The target is the phosphohistidine phosphatase SixA from the Asgard group.

Target sequence: MRVYLVQHAEALSEDEDEDRPLSKEGRHNIFRMAKYAAQQLNISVDQILHSGKTRAKQTAEVLADELTPSGGVEQAEGLRPLDDPHKWGEHIDETDRVLMLVGHLPYMSRLASFLVTGDEDEQILSVRNAGINCLEEEDGAWSIRFVITPEMVP

Starting binder sequence: NDNEVQEQIIIDVEMELLGVMHKVKAIAEQRGKRIVLDIEAENLDSGEEVDLYLNVKGKIKSEQHIIDLIQFLLSGQ

Co-folded model of the target and the binder:
């Protein structure tokens, strides 16, 4: 069983645009990431969920254009930067759907830590803007399966 | 104590990651039943660099094991 954790791509500052949409660089990077993920890695997900922040929604939409999840793209509660990761951690452990979650730091790092170690405060994973972090469950245990970032792809 | 460093391996190699050659420098440290990886990767086509911290289950077996582990984690497989 897999889950994909994504921090939104680089966004404008609040001073540049109050809604903080993706920057040009951020949009370019997530497009390259989405294209590579779909075409070279053959990543398949059932649904893409996002926090509802403009930068996360836009990131999820670029990913969905390439990954074409059958369950589409939806906003979900509990994915905001400072939300408690335990509820999502428990749901991910119980679901049979392959989900991609698009959100923020520190939340995504804490969610990964909770899944893998049971301690959301243990540092286990560097989460990068537009990075795709695959976690995999085997025999009741979660681990890091792979990590890819815009700096690493063509 | 799971937080004590019991074994350390340092690598400095070139490897192909995601179809692109990278210069990879890493420190692997054994922490109890887990391997802590502190990785610096330079994409040799673009010159872009990334620093990655990964903490994974397992026991260090050799330098080649760590090279293979990094390849596995950063290849998208």
């Amino acid at each position: 069983m897999r889950v994909y954790l994504v921090q939104h791509a680089e966004a404008l500052s609040e001073d540049e645009d109050e809604d903080r949409p993706l920057s040009k660089e951020g949009r370019h990077n997530i497009f390259r990431m989405a294209k590579y993920a779909a075409q070279q890695l053959n990543i398949s997900v059932d649904q893409i969920l996002h926090s509802g922040k403009t930068r996360a929604k836009q990131t999820a939409e670029v990913l969905a254009d390439e990954l074409t999840p059958s369950g589409g793209v939806e906003q979900a509660e509990g994915l905001r930067p400072l939300d408690d990761p335990h509820k999502w951690g428990e749901h991910i452990d119980e679901t049979d759907r392959v989900l991609m979650l698009v959100g923020h730091l520190p939340y995504m790092s804490r969610l990964a830590s909770f899944l893998v170690t049971g301690d959301e405060d243990e540092q286990i994973l560097s989460v990068r803007n537009a990075g795709i972090n695959c976690l995999e469950e085997e025999d009741g245990a979660w681990s890091i399966r792979f990590v890819i970032t815009p700096e690493m792809v063509p | 104590n799971d937080n004590e460093v019991q074994e350390q391996i340092i690598i400095d190699v070139e490897m192909e990651l995601l179809g692109v050659m990278h210069k990879v420098k890493a420190i692997a440290e054994q922490r109890g039943k887990r391997i802590v990886l502190d990785i610096e990767a330079e994409n040799l086509d673009s010159g872009e660099e990334v620093d990655l911290y990964l903490n994974v289950k397992g026991k260090i077996k050799s330098e080649q094991h760590i090279i293979d582990l990094i390849q596995f984690l950063l290849s998208g497989q």

All structures and outcomes below are predicted by a model rather than measured, and real binding may differ.

The first trial, L74->W, is far inferior to the starting design by the score. In the binder's helix, L74 rests against target M152, but with tryptophan the model cannot place the binder reliably. The bulky indole probably overfills a space that suits leucine.

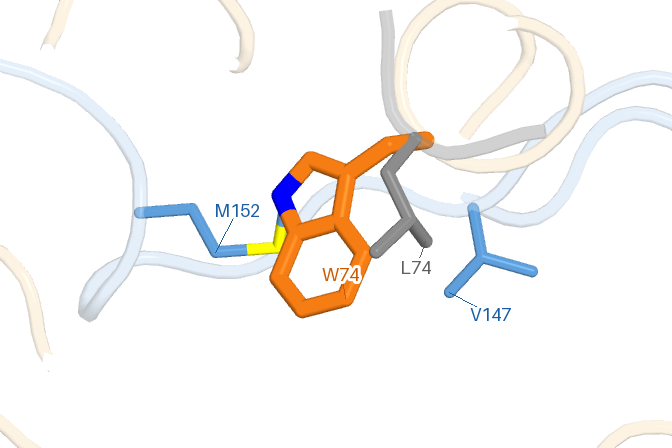
L74->W overlaid on the earlier pose near target V147 and M152, with the old side chain gray, the new one orange and target residues blue. Dashes in these pictures mark polar contacts in a single prediction; the discussion ignores those that don't recur across predictions.

Y53->V outperforms the starting design in silico and becomes the baseline. Y53, on the binder's fourth strand, lies against target Q123 and I124 and hydrogen-bonds through its backbone to target S126. Valine gives up the side-chain packing and keeps the backbone bonds. The contacts do not explain the gain, though valine's preference for strands may help.

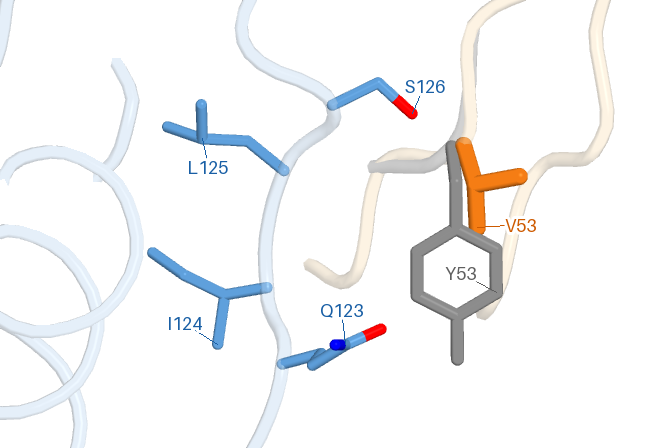
Y53->V beside target Q123, I124, L125 and S126.

With E48->R + N55->D, both on the fourth strand, the design is level with the baseline, and neither change is kept. Arginine ends the like-charge pairing of binder E48 with target E151, but sits near the positive target R32. Aspartate keeps the backbone pairing with target I124, loses asparagine's hydrogen bond to the target Q123 backbone, and approaches the negative target E122. Binder N43 also gains hydrogen bonds to the backbone of target M152 and V153. Gains and losses may simply cancel.

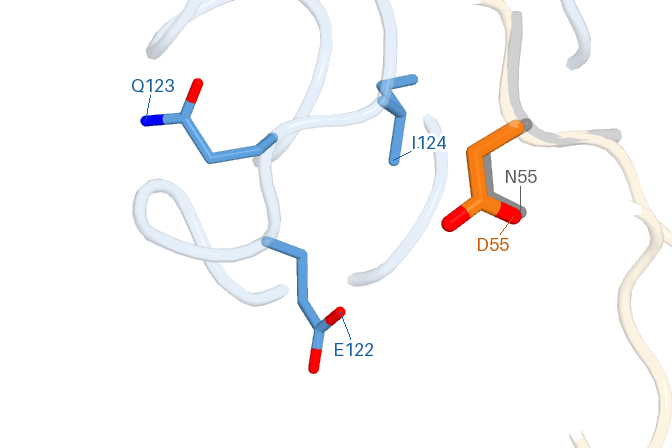
N55->D beside target E122, Q123 and I124.

E49->D + L52->F underperforms by a wide margin in silico. Binder position 49 only grazes target E151 with either acid. At position 52, on the same strand, leucine lies against target V147, whereas phenylalanine meets target M152, and binder L54 loses contact with target L125. The ring may disturb the strand's seating, but this trial does not isolate it.

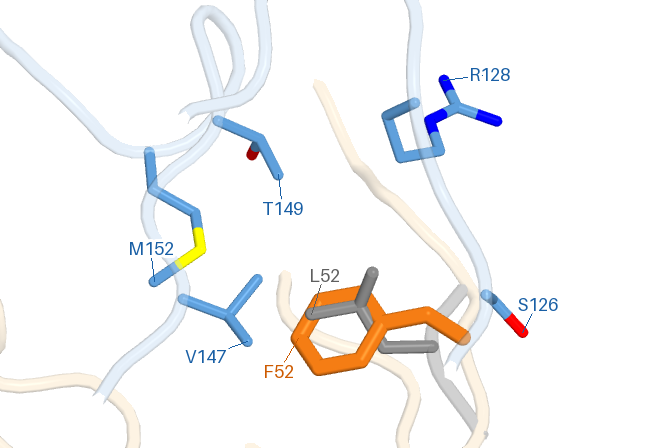
L52->F among target S126, R128, V147, T149 and M152.

V50->K is also far inferior by the score. Binder V50 nestles among target R128, E151 and M152, and the lysine variant has no dependable docked position. Although lysine could in principle pair with E151, a long, charged side chain beside R128 and the nonpolar M152 is plausibly a poor substitute for compact valine.

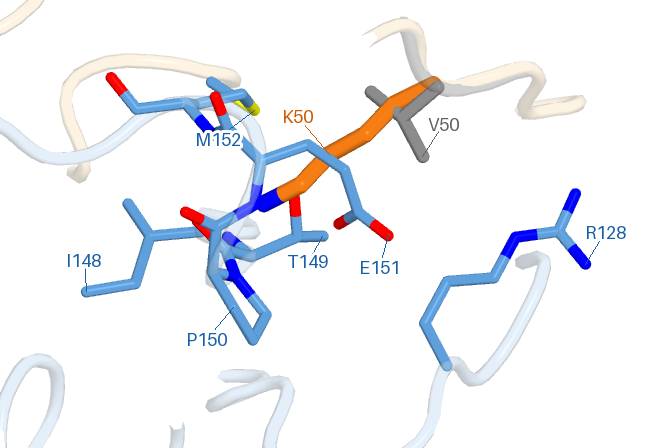
V50->K overlaid on the baseline pose near target R128, E151 and M152.

At the same position, V50->I underperforms in silico, though less severely. Isoleucine still touches target R128 and E151 but no longer M152, and binder H22 loses its hydrogen bond to the M152 backbone. A new salt bridge between binder R34 and target E122 does not make up the difference. This site appears sensitive to even one extra carbon.

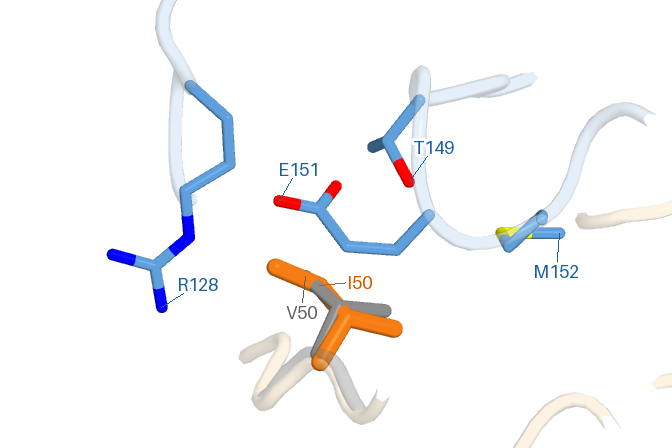
V50->I among target R128, T149, E151 and M152.

The next trial, L73->Y, is inferior by the score, and by a large margin. L73 in the binder's helix sits against target I144 while its backbone hydrogen-bonds to that of target V147. With tyrosine, the predicted arrangement becomes uncertain. A large ring with a polar tip may not fit where the backbones come so close.

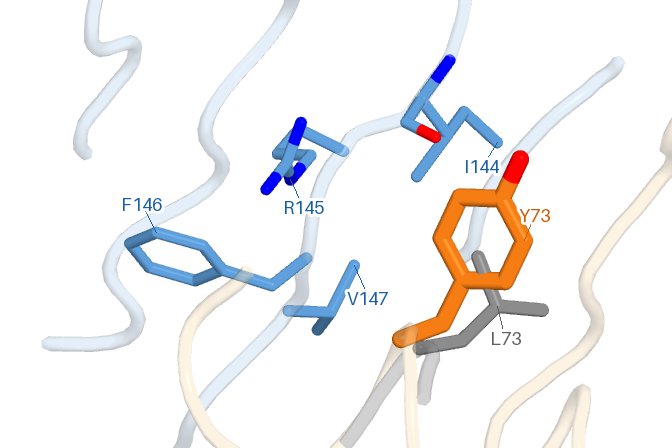
L73->Y overlaid on the baseline pose near target I144, R145, F146 and V147.

L52->T underperforms heavily in silico. Binder L52 supplies a nonpolar contact with target V147, and with threonine the model finds no convincing complex. Threonine suits strands, but it is shorter and partly polar, so it probably cannot cover that surface. Together with the phenylalanine variant, this suggests a need for leucine's size and shape.

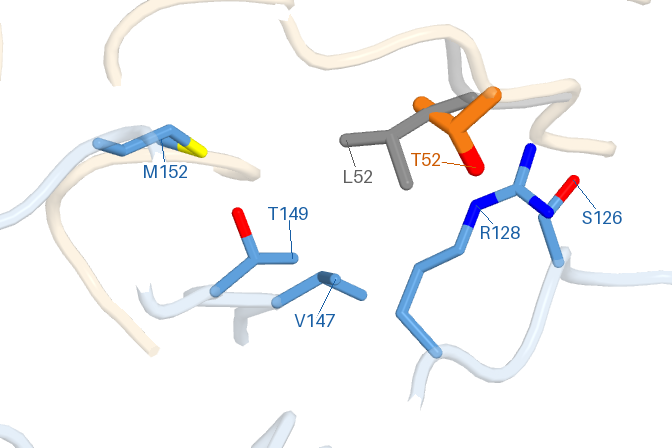
L52->T overlaid on the baseline pose near target S126, R128, V147, T149 and M152.

For L17->M + G76->T, the result is far inferior by the score. In the baseline, L17 on the binder's first strand just brushes target M152, and G76, in the loop after the helix, lightly touches target L41, F146 and I148. The variant cannot be placed with confidence. Such light contacts do not explain the loss, and either change could be responsible.

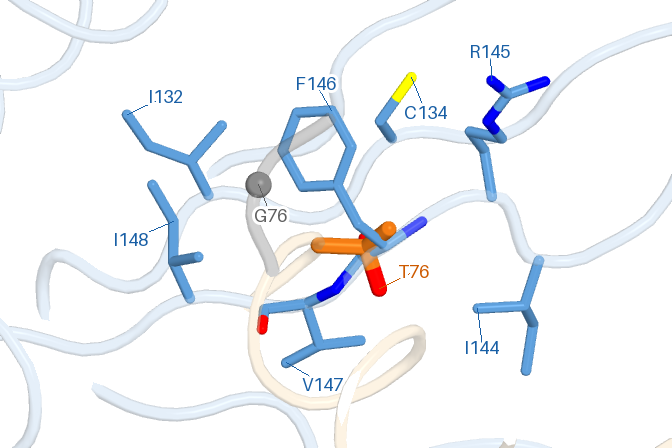
G76->T overlaid on the baseline pose near target R145, F146, V147 and I148.

L54->F + L73->Y likewise underperforms greatly in silico. Binder L54 and L73 lie against target L125 and I144 respectively, and the version with aromatic rings at both has no reliable binding geometry. Since L73->Y does this alone, the trial says little about phenylalanine at position 54.

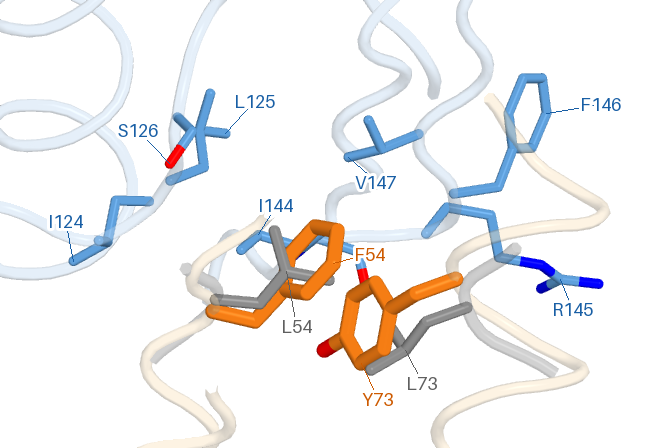
L54->F + L73->Y overlaid on the baseline pose near target I124, L125, I144 and V147.

E48->K + G76->R is inferior to the baseline by the score. Lysine keeps the binder's contact with target E151 and removes the like-charge pairing there. Arginine reaches further than glycine, leaning on target L41 and F146 and hydrogen-bonding to the L41 backbone, but it brings a positive charge near target R2. That repulsion may outweigh the added contacts, although the changes are not tested separately.

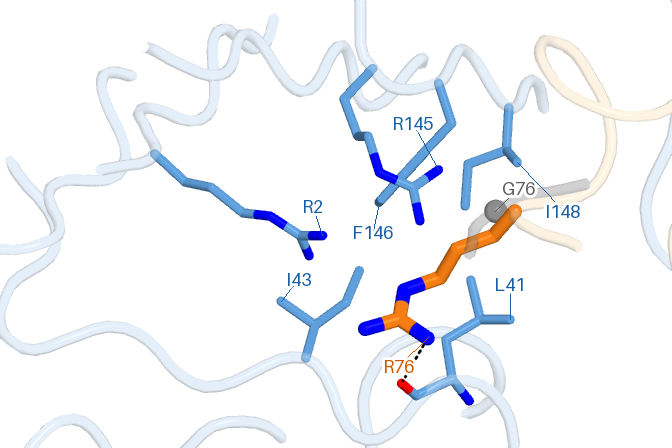
G76->R among target R2, L41, R145, F146 and I148.

In silico, L17->D + G19->R underperforms severely. Binder L17 and the loop residue G19 make only glancing contact with target M152 and Y36 respectively, and the variant's placement is unresolved. They flank binder L18, which lies against target Y36, I148 and M152. Adding charges beside this nonpolar patch, or losing glycine's flexibility, could unsettle the loop.

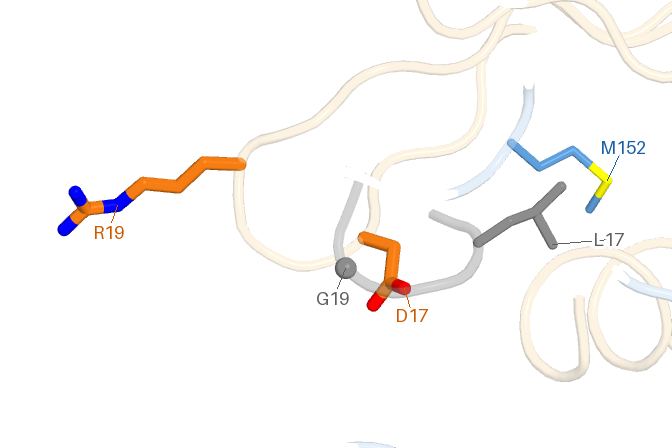
L17->D + G19->R overlaid on the baseline pose near target M152.

L17->M + R34->H proves far inferior by the score. Methionine grazes target M152 much as leucine does. On the binder's third strand, R34 skims target V116, T117 and I124, while the shorter histidine makes no lasting contact. These small differences hardly account for so large a drop. Both trials containing L17->M fare badly, but each includes another change.

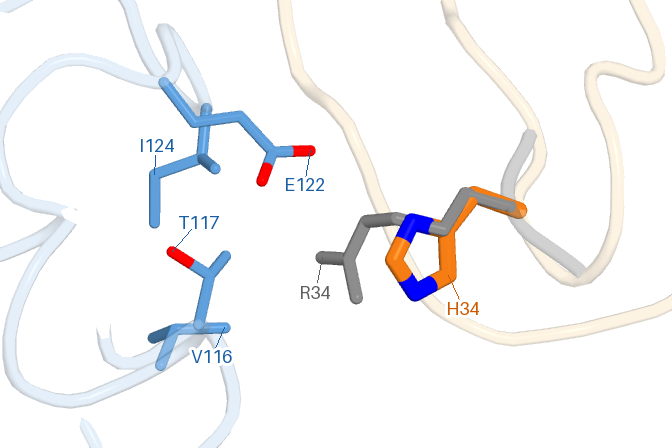
R34->H near target V116, T117, E122 and I124.

Next, D51->Y + G76->N underperforms markedly in silico. Binder D51, on the fourth strand, hydrogen-bonds through its backbone to target R128, and binder G76 lies at the edge of target L41, F146 and I148. The variant yields no trustworthy complex. Losing an acid near R128 or altering the loop's glycine might matter, but their effects cannot be separated.

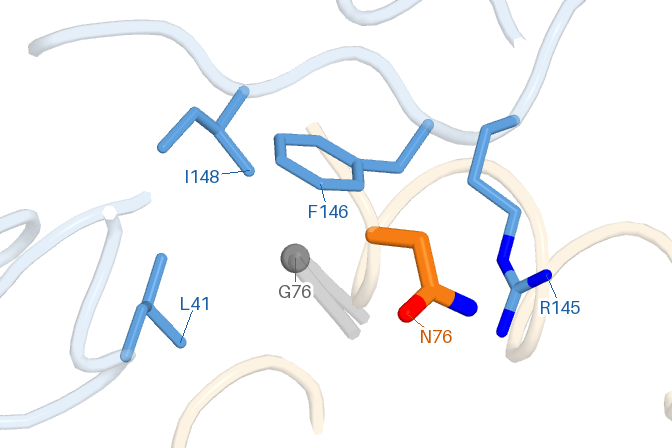
G76->N overlaid on the baseline pose near target L41, R145, F146 and I148.

D38->N + V53->F is superior by the score, and both changes enter the baseline. Position 38, on the binder's third strand, has no persistent target contact before or after. Phenylalanine at 53 keeps the backbone bonds to target S126 and spreads over target Q123, I124 and L125, while binder L54 gains contact with target V147. Wider nonpolar packing is a tempting explanation, but removing the charge at 38 could also contribute.

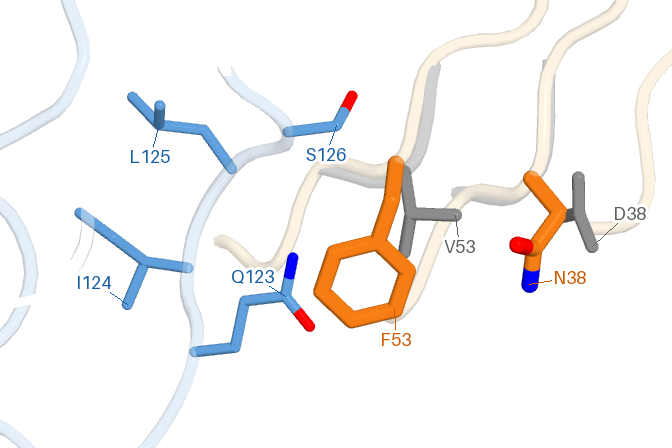
V53->F + D38->N, with target Q123, I124, L125 and S126 shown.

From this baseline, F53->I is about equal by the score and is not kept. Isoleucine preserves the backbone bonds to target S126 and loses the ring's packing, while binder L52 regains contact with target V147. The ring therefore seems dispensable, which cautions against crediting it alone for the previous gain. What valine, phenylalanine and isoleucine share, unlike the original tyrosine, is a wholly nonpolar side chain.

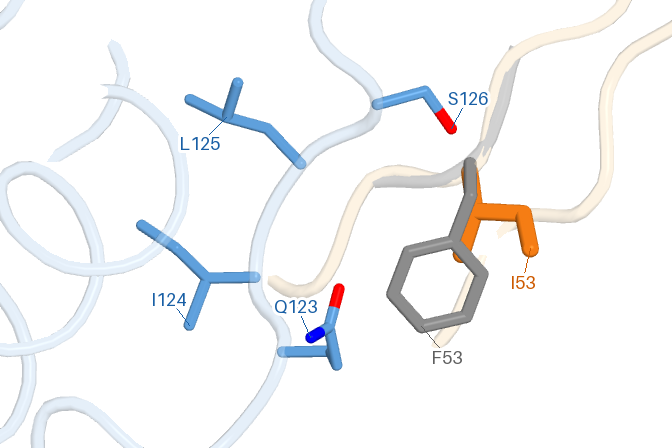
F53->I beside target Q123, I124, L125 and S126.

The best design overall carries D38->N + Y53->F relative to the start. It is far superior to the starting design by the score, and its interface is predicted with confidence.

Final binder sequence: NDNEVQEQIIIDVEMELLGVMHKVKAIAEQRGKRIVLNIEAENLDSGEEVDLFLNVKGKIKSEQHIIDLIQFLLSGQ

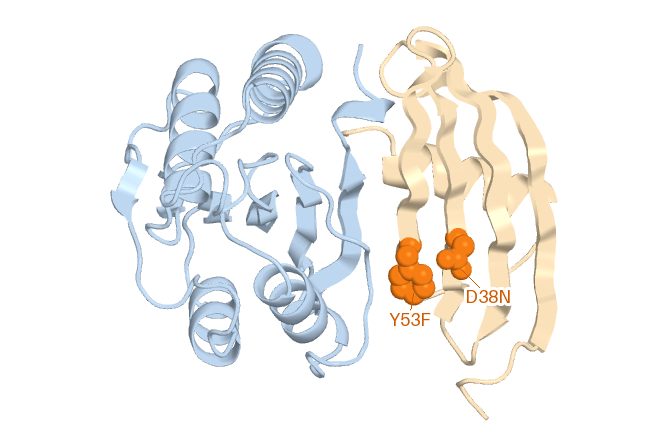
The final complex, with the target pale blue, the binder pale orange and side chains that differ from the start as orange spheres.

The predictions favor a binder that pairs backbone to backbone with this target, through binder positions 53 and 55 with target S126 and I124, and binder position 73 with target V147. Around those bonds they favor closely fitting nonpolar side chains: valine at binder position 50, leucine at 52, 73 and 74, and phenylalanine or isoleucine at 53, with asparagine at 38. Binder L54 covers target L125 and V147, and binder L18, H22, V50 and L74 gather around target M152, although positions 18, 22 and 54 are never changed alone.

The predictions disfavor larger aromatic rings at binder positions 73 and 74, lysine or even isoleucine at 50, and threonine at 52. Binder L17 and G76 seem safest left alone, though that evidence comes only from paired changes. Relieving one like-charge pairing while creating another brings no predicted benefit in these trials, so any new charge should be checked against all its neighbors on the target.